Designing a minibinder against phosphoribosylpyrophosphate synthetase

The binder covers a surface where strands, a short helix and loops of the target meet, a largely nonpolar patch bordered by charged side chains. The target is a bacterial phosphoribosylpyrophosphate synthetase, possibly just one domain of it. All structures and outcomes here come from computation: they are plausible predictions that no experiment has checked.

Target sequence: MEKETLAQTVERLTAAGYTEDYRAEREGLRAVKAGCVHAPEDLFIEEVARFEGASDPDEQAAVFALRCVHGARGTWTVAYGPAIDPLDAEMAQRLRDRRPERQSLEPSSPT

Starting binder: SEAMRRQPLYDLYMLMLIGPPNEIVSLTKEQLALFSPELQEEYRKAGGKMTSKEMRELIRKALAQ

This is the structural model for those sequences.
Amino acid sequence: MEKETLAQTVERLTAAGYTEDYRAEREGLRAVKAGCVHAPEDLFIEEVARFEGASDPDEQAAVFALRCVHGARGTWTVAYGPAIDPLDAEMAQRLRDRRPERQSLEPSSPT
Amino acid sequence: SEAMRRQPLYDLYMLMLIGPPNEIVSLTKEQLALFSPELQEEYRKAGGKMTSKEMRELIRKALAQ
């Protein structure tokens, strides 16, 4: 019924092991705590949480739960909407998506 | 212009990325107009709907043009 807030989502993901903080830069996504930059192609999306502002589209945000090919996990928070930052949009396009698809797309094995 | 097309394509891509990858989505007339005739035909041949993951690939093709 009650939806998680952005802060609650980040807290839950941090408790689940997504402890890195990612930020977009021209060269890729910086792992702020580790101090290195990853090519977005080396990062996999495991969860996305969407947050809408009350009636202001400039308050729309998404939190991405990301896993690096080397195993590190972190969150990336992006403001989105019609005025999305082109850098954020370009980084998002290069991320890999490993989220599960619905099982209704599986072959019809049982019958 | 291409610059005017890229910003709404970025927005559309993000909307498709935020939702589940297997969600079936369709384009409005205004959204479809962002795509080249070749890509509009690809969308129509898919039946005027596709998964959000498939839509992201269509948008990537548009952004690469």
């Amino acid at each position: 019924m009650e939806k998680e807030t952005l802060a609650q989502t980040v807290e839950r993901l941090t408790a689940a092991g997504y402890t890195e903080d990612y930020r977009a830069e021209r060269e890729g996504l910086r792992a702020v705590k580790a101090g290195c930059v990853h090519a977005p192609e080396d990062l996999f999306i495991e969860e996305v949480a969407r947050f809408e502002g009350a009636s202001d589209p400039d308050e729309q945000a998404a939190v991405f739960a990301l896993r690096c090919v080397h195993g590190a996990r972190g969150t990336w928070t992006v403001a989105y909407g019609p005025a999305i930052d082109p850098l954020d949009a370009e980084m998002a396009q290069r991320l890999r998506d490993r989220r599960p698809e619905r099982q209704s797309l599986e072959p019809s094995s049982p019958t | 212009s291409e610059a005017m097309r890229r910003q709404p394509l970025y927005d559309l891509y993000m909307l498709m990325l935020i939702g589940p990858p297997n969600e079936i989505v369709s384009l409005t007339k205004e959204q479809l107009a962002l795509f080249s005739p070749e890509l509009q035909e690809e969308y129509r041949k898919a039946g005027g709907k596709m998964t959000s993951k498939e839509m992201r690939e269509l948008i990537r093709k548009a952004l690469a043009q």

Every swap is in the 65-residue binder. Each mutant is built on and compared with the template, the leading design at that point.

1. What happens with L17M in the first helix and G19A in the loop after it? Prediction: The pair is computed to be highly unfavorable. In the template, Leu17 rests against target Ile45, Phe64 and Ala92, and the backbones of Leu17 and Gly19 hydrogen-bond to target Arg99. The mutant cannot be placed reliably, and either swap could be responsible.

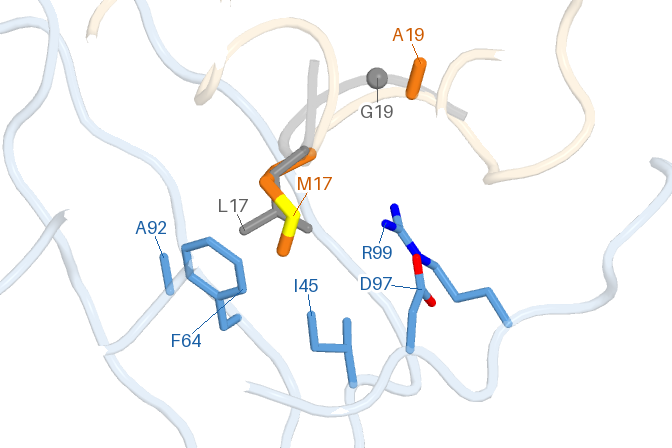
L17M and G19A near target Ile45, Phe64, Ala92 and Arg99, with old side chains gray, new ones orange and target residues blue. Dashes in these pictures mark polar contacts in a single prediction; the text follows the consensus of the predictions, so the two can differ.

2. What does D11Q do in the first helix? Prediction: It is predicted to stabilize the complex and becomes the template. Asp11 simply lies against target Gly81. Gln11 also reaches target Pro82 and hydrogen-bonds to the backbone of Tyr80 and Gly81. A longer, neutral amide probably suits this loop because it can donate hydrogen bonds as well as accept them.

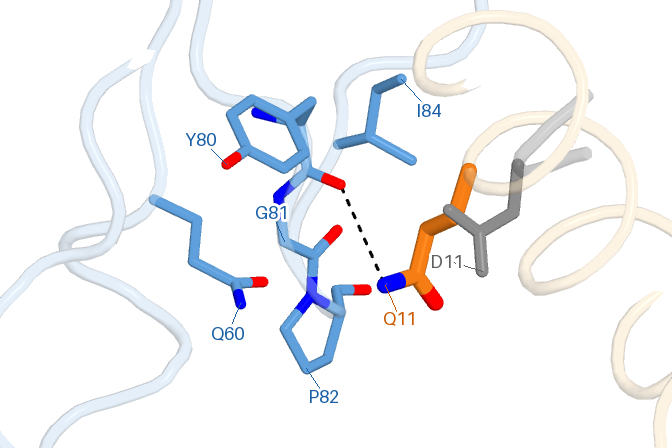
D11Q beside target Tyr80, Gly81, Pro82 and Ile84.

3. How do M14L, L15Q and G19K fare together? Prediction: They are predicted to be advantageous, and all are carried forward. Leu14 keeps methionine's contacts with target Phe64, Val78, Tyr80 and Ile84, though not Ala92. Gln15, like the leucine before it, only grazes the target. Lys19 retains the backbone bond to target Arg99 but brings a positive charge near Arg50. These contacts do not explain the gain, and no single swap can be credited.

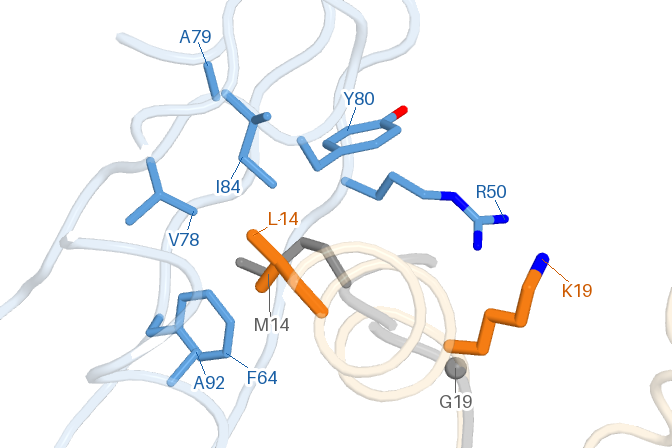
M14L and G19K with target Arg50, Phe64, Val78, Tyr80 and Ile84.

4. What follows from Q7R, K19E and K53L? Prediction: The combination is computed to be unfavorable. In the first helix, Arg7 trades contact with target Pro86 for hydrogen bonds to the backbone of Pro82 and Ile84. Glu19 removes the like-charge pairing with target Arg50. However, Leu53 in the fourth helix gives up lysine's salt bridge to target Glu101, and binder Leu17 and Ile18 lose some nonpolar contacts. These losses may outweigh the gains.

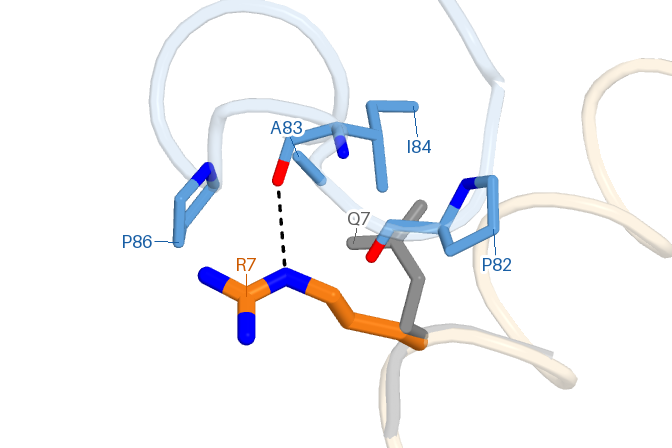
Q7R near target Pro82, Ile84 and Pro86, with the old binder laid onto the new pose.

5. What is the effect of N22Q, in the loop? Prediction: It is predicted to be tolerated, with no clear change, and the template stays. Asn22 leans on target Arg102, whereas the longer Gln22 brushes Pro100, Glu101 and Arg102. Binder Arg60 gains a hydrogen bond to the backbone of target Leu95, without evident benefit.

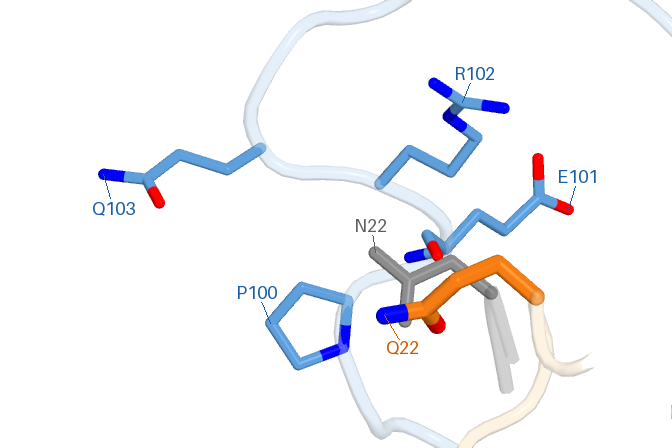
N22Q beside target Pro100, Glu101 and Arg102.

6. What comes of Y10M, L14W and I18E, all in the first helix? Prediction: They are predicted to destabilize the complex greatly. The binder shifts, and Met10 abandons tyrosine's contacts with target Ala89, Glu90 and Gln93. Trp14 spreads further across the nonpolar patch. Glu18 forms a salt bridge with target Arg50 but loses isoleucine's contacts with Ala62, Phe64 and Tyr80. The new charge pair apparently cannot make up for the disturbed fit.

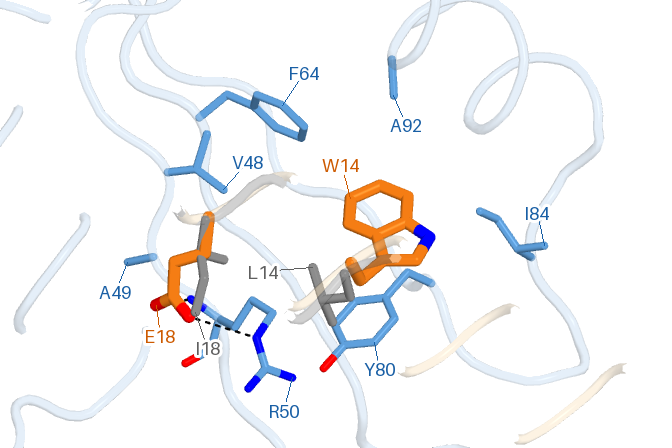
L14W and I18E among target Val48, Arg50, Phe64 and Tyr80, with the old binder laid onto the new pose.

7. How does the loop respond to P20Q and P21E? Prediction: The outcome is computed to be very unfavorable. Pro20 hardly meets the target, and Gln20 adds a hydrogen bond to target Gln103. But Pro21 sat against target Arg99 and Pro100, while Glu21 places a negative charge near Asp97. Repulsion could contribute, as could losing the prolines that stiffen the loop.

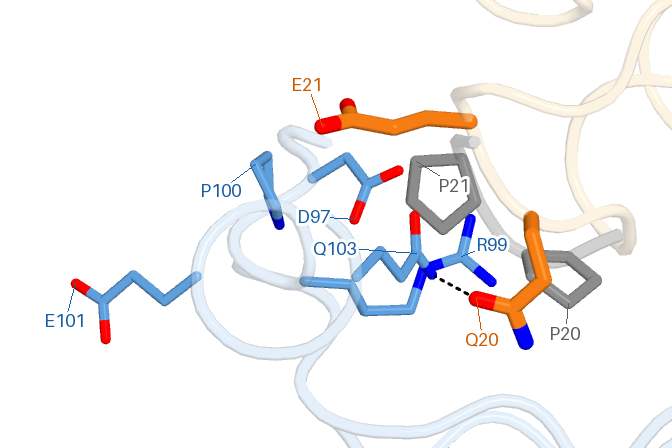
P20Q and P21E near target Asp97, Arg99, Pro100 and Gln103.

8. What about Y10D with L17M? Prediction: This mutant is predicted to be severely damaging, and its position on the target is uncertain. A short, charged aspartate is probably a poor substitute for Tyr10 against target Ala89, Glu90 and Gln93. L17M again accompanies a large loss, but has not been tested alone.

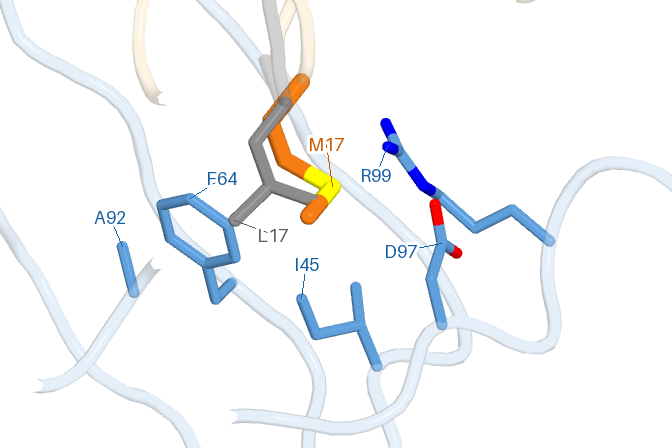
L17M with target Ile45, Phe64, Ala92 and Arg99.

9. What do L14I, K19L and L63V do? Prediction: Together they are predicted to destabilize the complex strongly. Ile14 keeps leucine's contacts with target Tyr80 and Ile84 but loses Phe64 and Val78, perhaps because it branches closer to the backbone. Leu19 preserves the backbone bond to target Arg99, and Val63 in the fourth helix skims Gln93 as before. Position 14 is the likeliest cause, though it is not isolated.

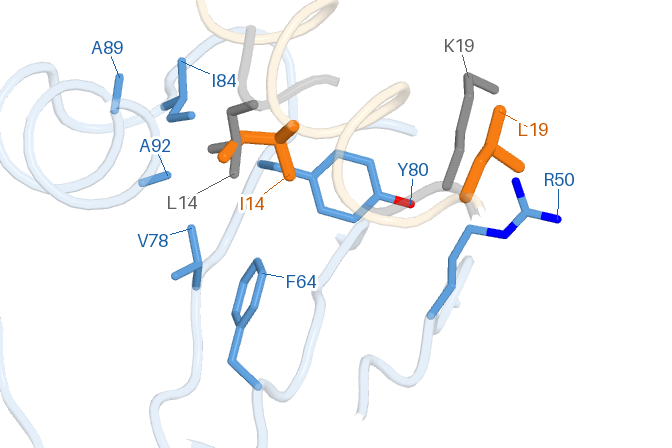
L14I and K19L near target Arg50, Phe64, Val78, Tyr80 and Ile84.

10. What results from L14H and R56L? Prediction: The pair is computed to be deeply unfavorable, leaving no dependable binding arrangement. Polar histidine replaces a leucine that nestled against target Phe64, Val78, Tyr80 and Ile84. In the fourth helix, leucine cannot make Arg56's salt bridge to target Asp97. Either change might account for the result.

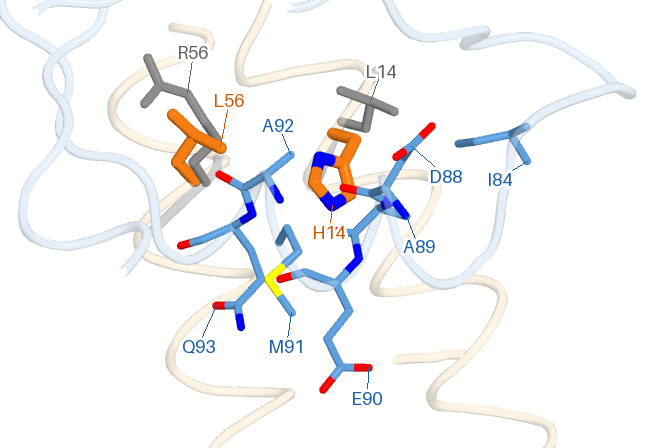
L14H and R56L, with the mutant laid onto the earlier pose and target Ile84, Ala89, Ala92 and Gln93 drawn.

11. What happens when M16I accompanies N22Q? Prediction: The two are predicted to be advantageous and enter the template. Position 16, in the first helix, has no lasting target contact as either residue, and Gln22 now lies against target Glu101 instead of Arg102. Binder Gln15 and Arg60 gain hydrogen bonds to the backbone of target Tyr80 and Leu95, respectively. Since N22Q alone was neutral, Ile16 seems to matter, by itself or with Gln22, possibly by adjusting the binder's internal packing.

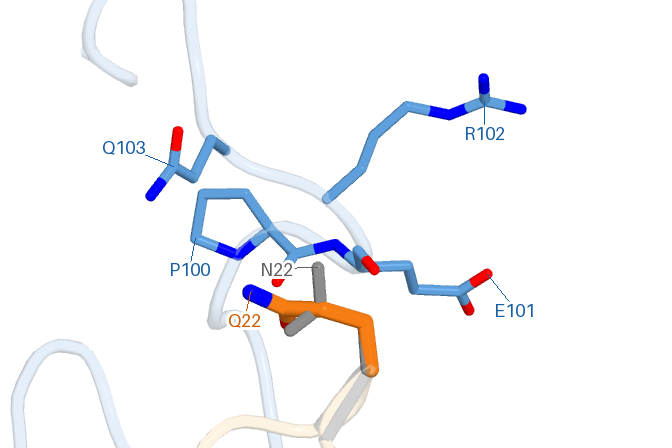
N22Q with target Pro100, Glu101, Arg102 and Gln103.

12. What does Q7F change? Prediction: This swap is predicted to be highly damaging. In the current template, Gln7 touches target Pro86 and hydrogen-bonds to its backbone. Phe7 contacts target Ile84 and Pro86 but cannot make that bond, and binder Leu14 loses the contact it has regained with target Ala92. This edge of the site seems to prefer a polar side chain.

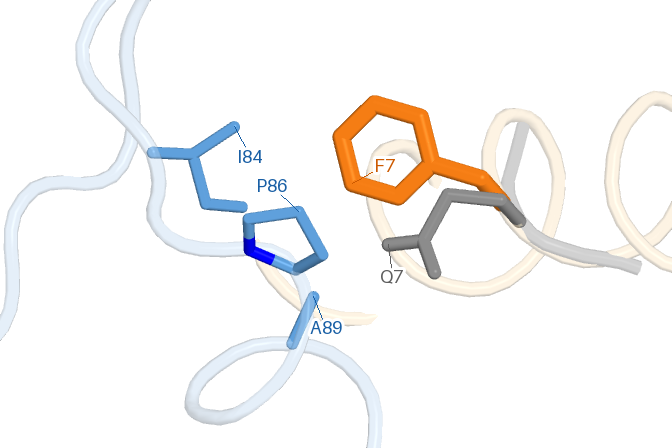
Q7F beside target Ile84, Pro86 and Ala89.

13. How does I18W fare at the end of the first helix? Prediction: It is computed to be very unfavorable, and the model finds no convincing placement. Ile18 fits among target Val48, Arg50, Ala62, Phe64 and Tyr80. Tryptophan is also hydrophobic, so its bulk and flat shape are the probable difficulty.

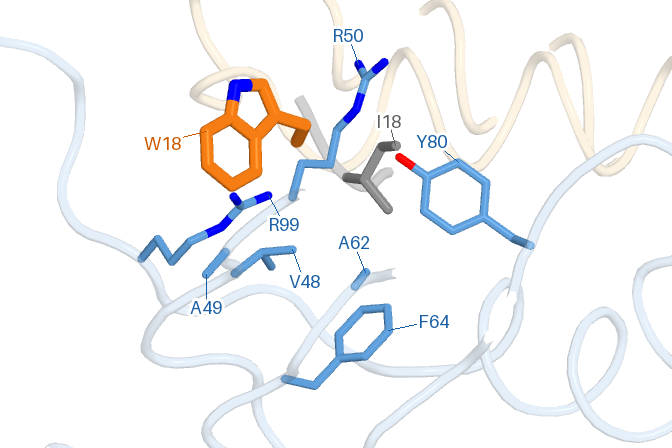
I18W among target Val48, Arg50, Ala62, Phe64 and Tyr80.

14. What is the effect of R60Y in the fourth helix? Prediction: It is predicted to destabilize the complex markedly. Arg60 hydrogen-bonds to the backbone of target Gln93 and Leu95, whereas Tyr60 only brushes Gln93. Binder Gln7, Leu14 and Ile18 also lose contacts, suggesting that the long arginine helps seat the whole binder.

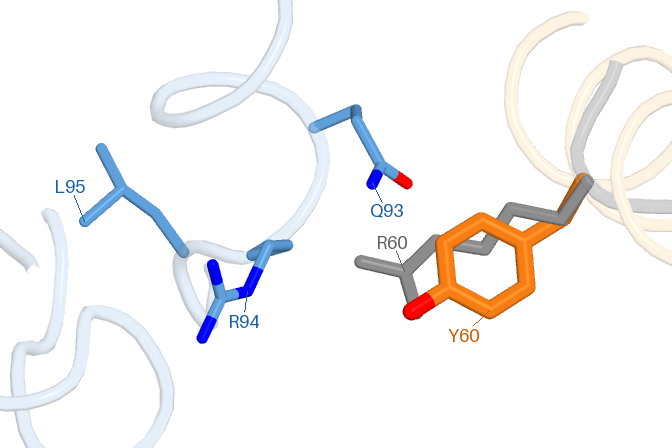
R60Y near target Gln93, Arg94 and Leu95.

15. What comes of L14F and L17K? Prediction: They are predicted to be severely damaging, and the complex cannot be modelled with confidence. Both leucines rest on target Phe64 and Ala92. Phenylalanine may crowd that surface, and lysine would bring a charge into it, but their effects cannot be separated.

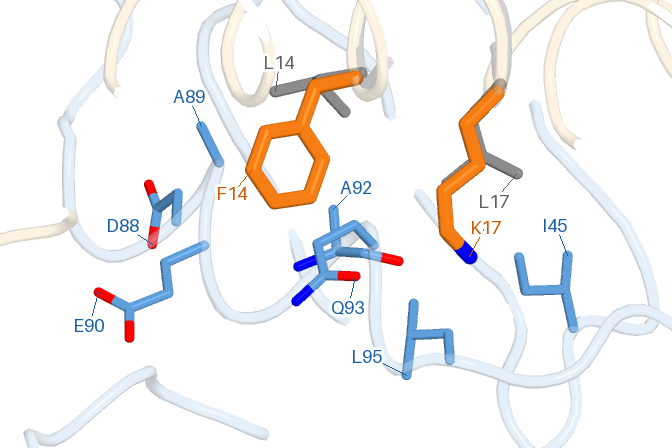
L14F and L17K, with the mutant laid onto the earlier pose and target Ile45, Ala89, Ala92 and Gln93 drawn.

16. What does L63I do near the binder's end? Prediction: It is computed to be essentially neutral and is not adopted. Both side chains only graze target Gln93, so rearranging the branch probably matters little there.

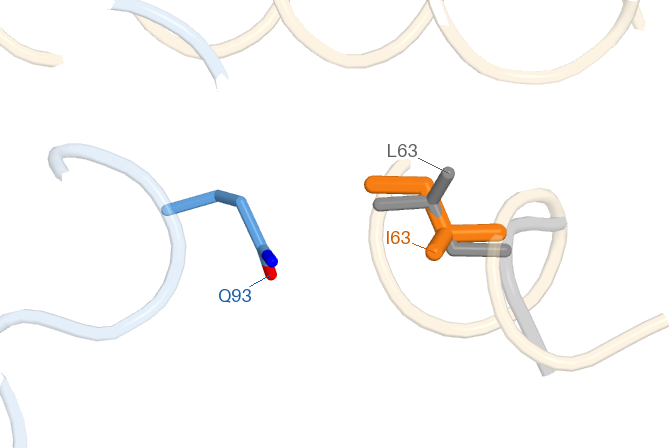
L63I beside target Gln93.

17. How do I18N and P21A fare? Prediction: The pair is computed to be highly unfavorable, with no trustworthy placement. Asparagine puts a small polar group where Ile18 met target Val48, Ala62, Phe64 and Tyr80. Alanine removes the Pro21 ring that lay against target Arg99. Both could plausibly weaken the fit.

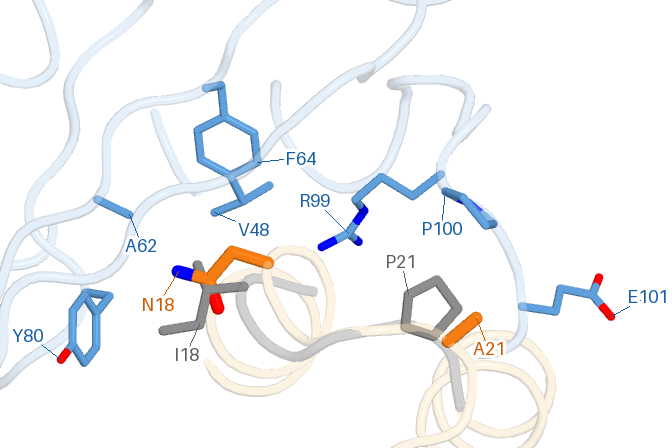
I18N and P21A near target Val48, Phe64, Tyr80 and Arg99, with the mutant laid onto the earlier pose.

18. What follows from Q7W, K19D and R60Q? Prediction: They are predicted to destabilize the complex greatly. Asp19 turns the like-charge pairing with target Arg50 into a salt bridge, and Trp7 touches target Ile84, Pro86 and Ala89. Yet the hydrogen bonds made by Gln7 and Arg60 disappear, and binder Ile18 loses target Phe64. This echoes the separate losses with Q7F and R60Y, so Asp19 need not be at fault.

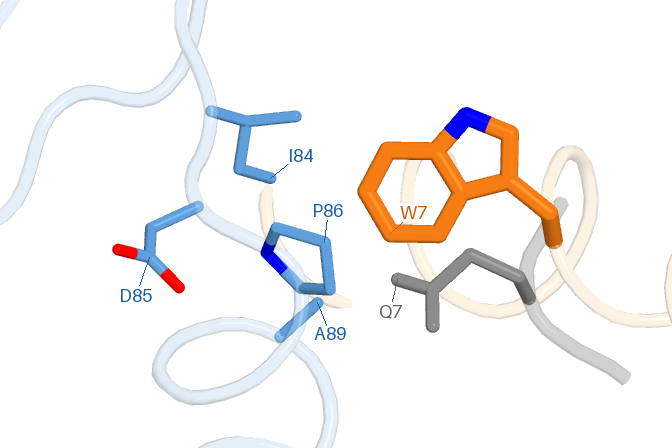
Q7W beside target Ile84, Pro86 and Ala89.

The best design overall is mutant 11, which carries D11Q, M14L, L15Q, M16I, G19K and N22Q. It is computed to be far more favorable than the starting binder, and its interface is predicted with confidence.

Final binder: SEAMRRQPLYQLYLQILIKPPQEIVSLTKEQLALFSPELQEEYRKAGGKMTSKEMRELIRKALAQ

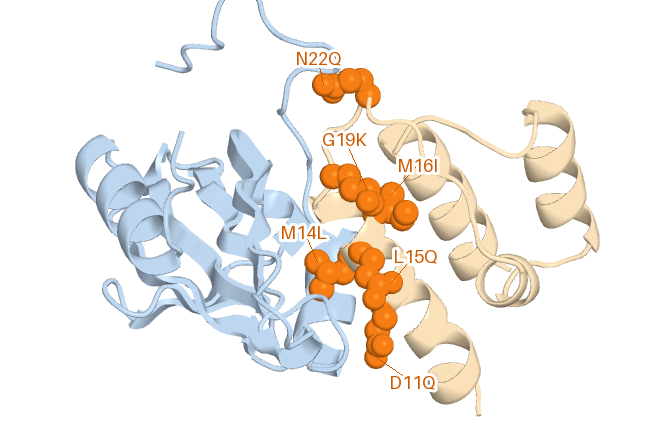
The whole final complex, with the target pale blue, the binder pale orange and side chains that differ from the start as orange spheres.

What does this target want from a binder? The predictions favor medium-sized aliphatic side chains at the center: Leu14, Leu17 and Ile18 around target Phe64, with Tyr10 alongside on the target's helix. Mutants with aromatic, polar or charged replacements at 14, 17 or 18 all fare much worse, although only I18W is tested alone.

At the rim, the predictions favor side chains that can hydrogen-bond to the target's backbone, notably Gln7 and Arg60, and aromatic swaps at those positions are best avoided. Glutamine is favored over aspartate at 11, and Ile16 appears to help indirectly. On less direct evidence, it is worth keeping the loop prolines, the backbone bonds to target Arg99, and the salt bridges from Lys53 and Arg56 to target Glu101 and Asp97. A new salt bridge to target Arg50 does not rescue mutants that give up central packing or backbone hydrogen bonds.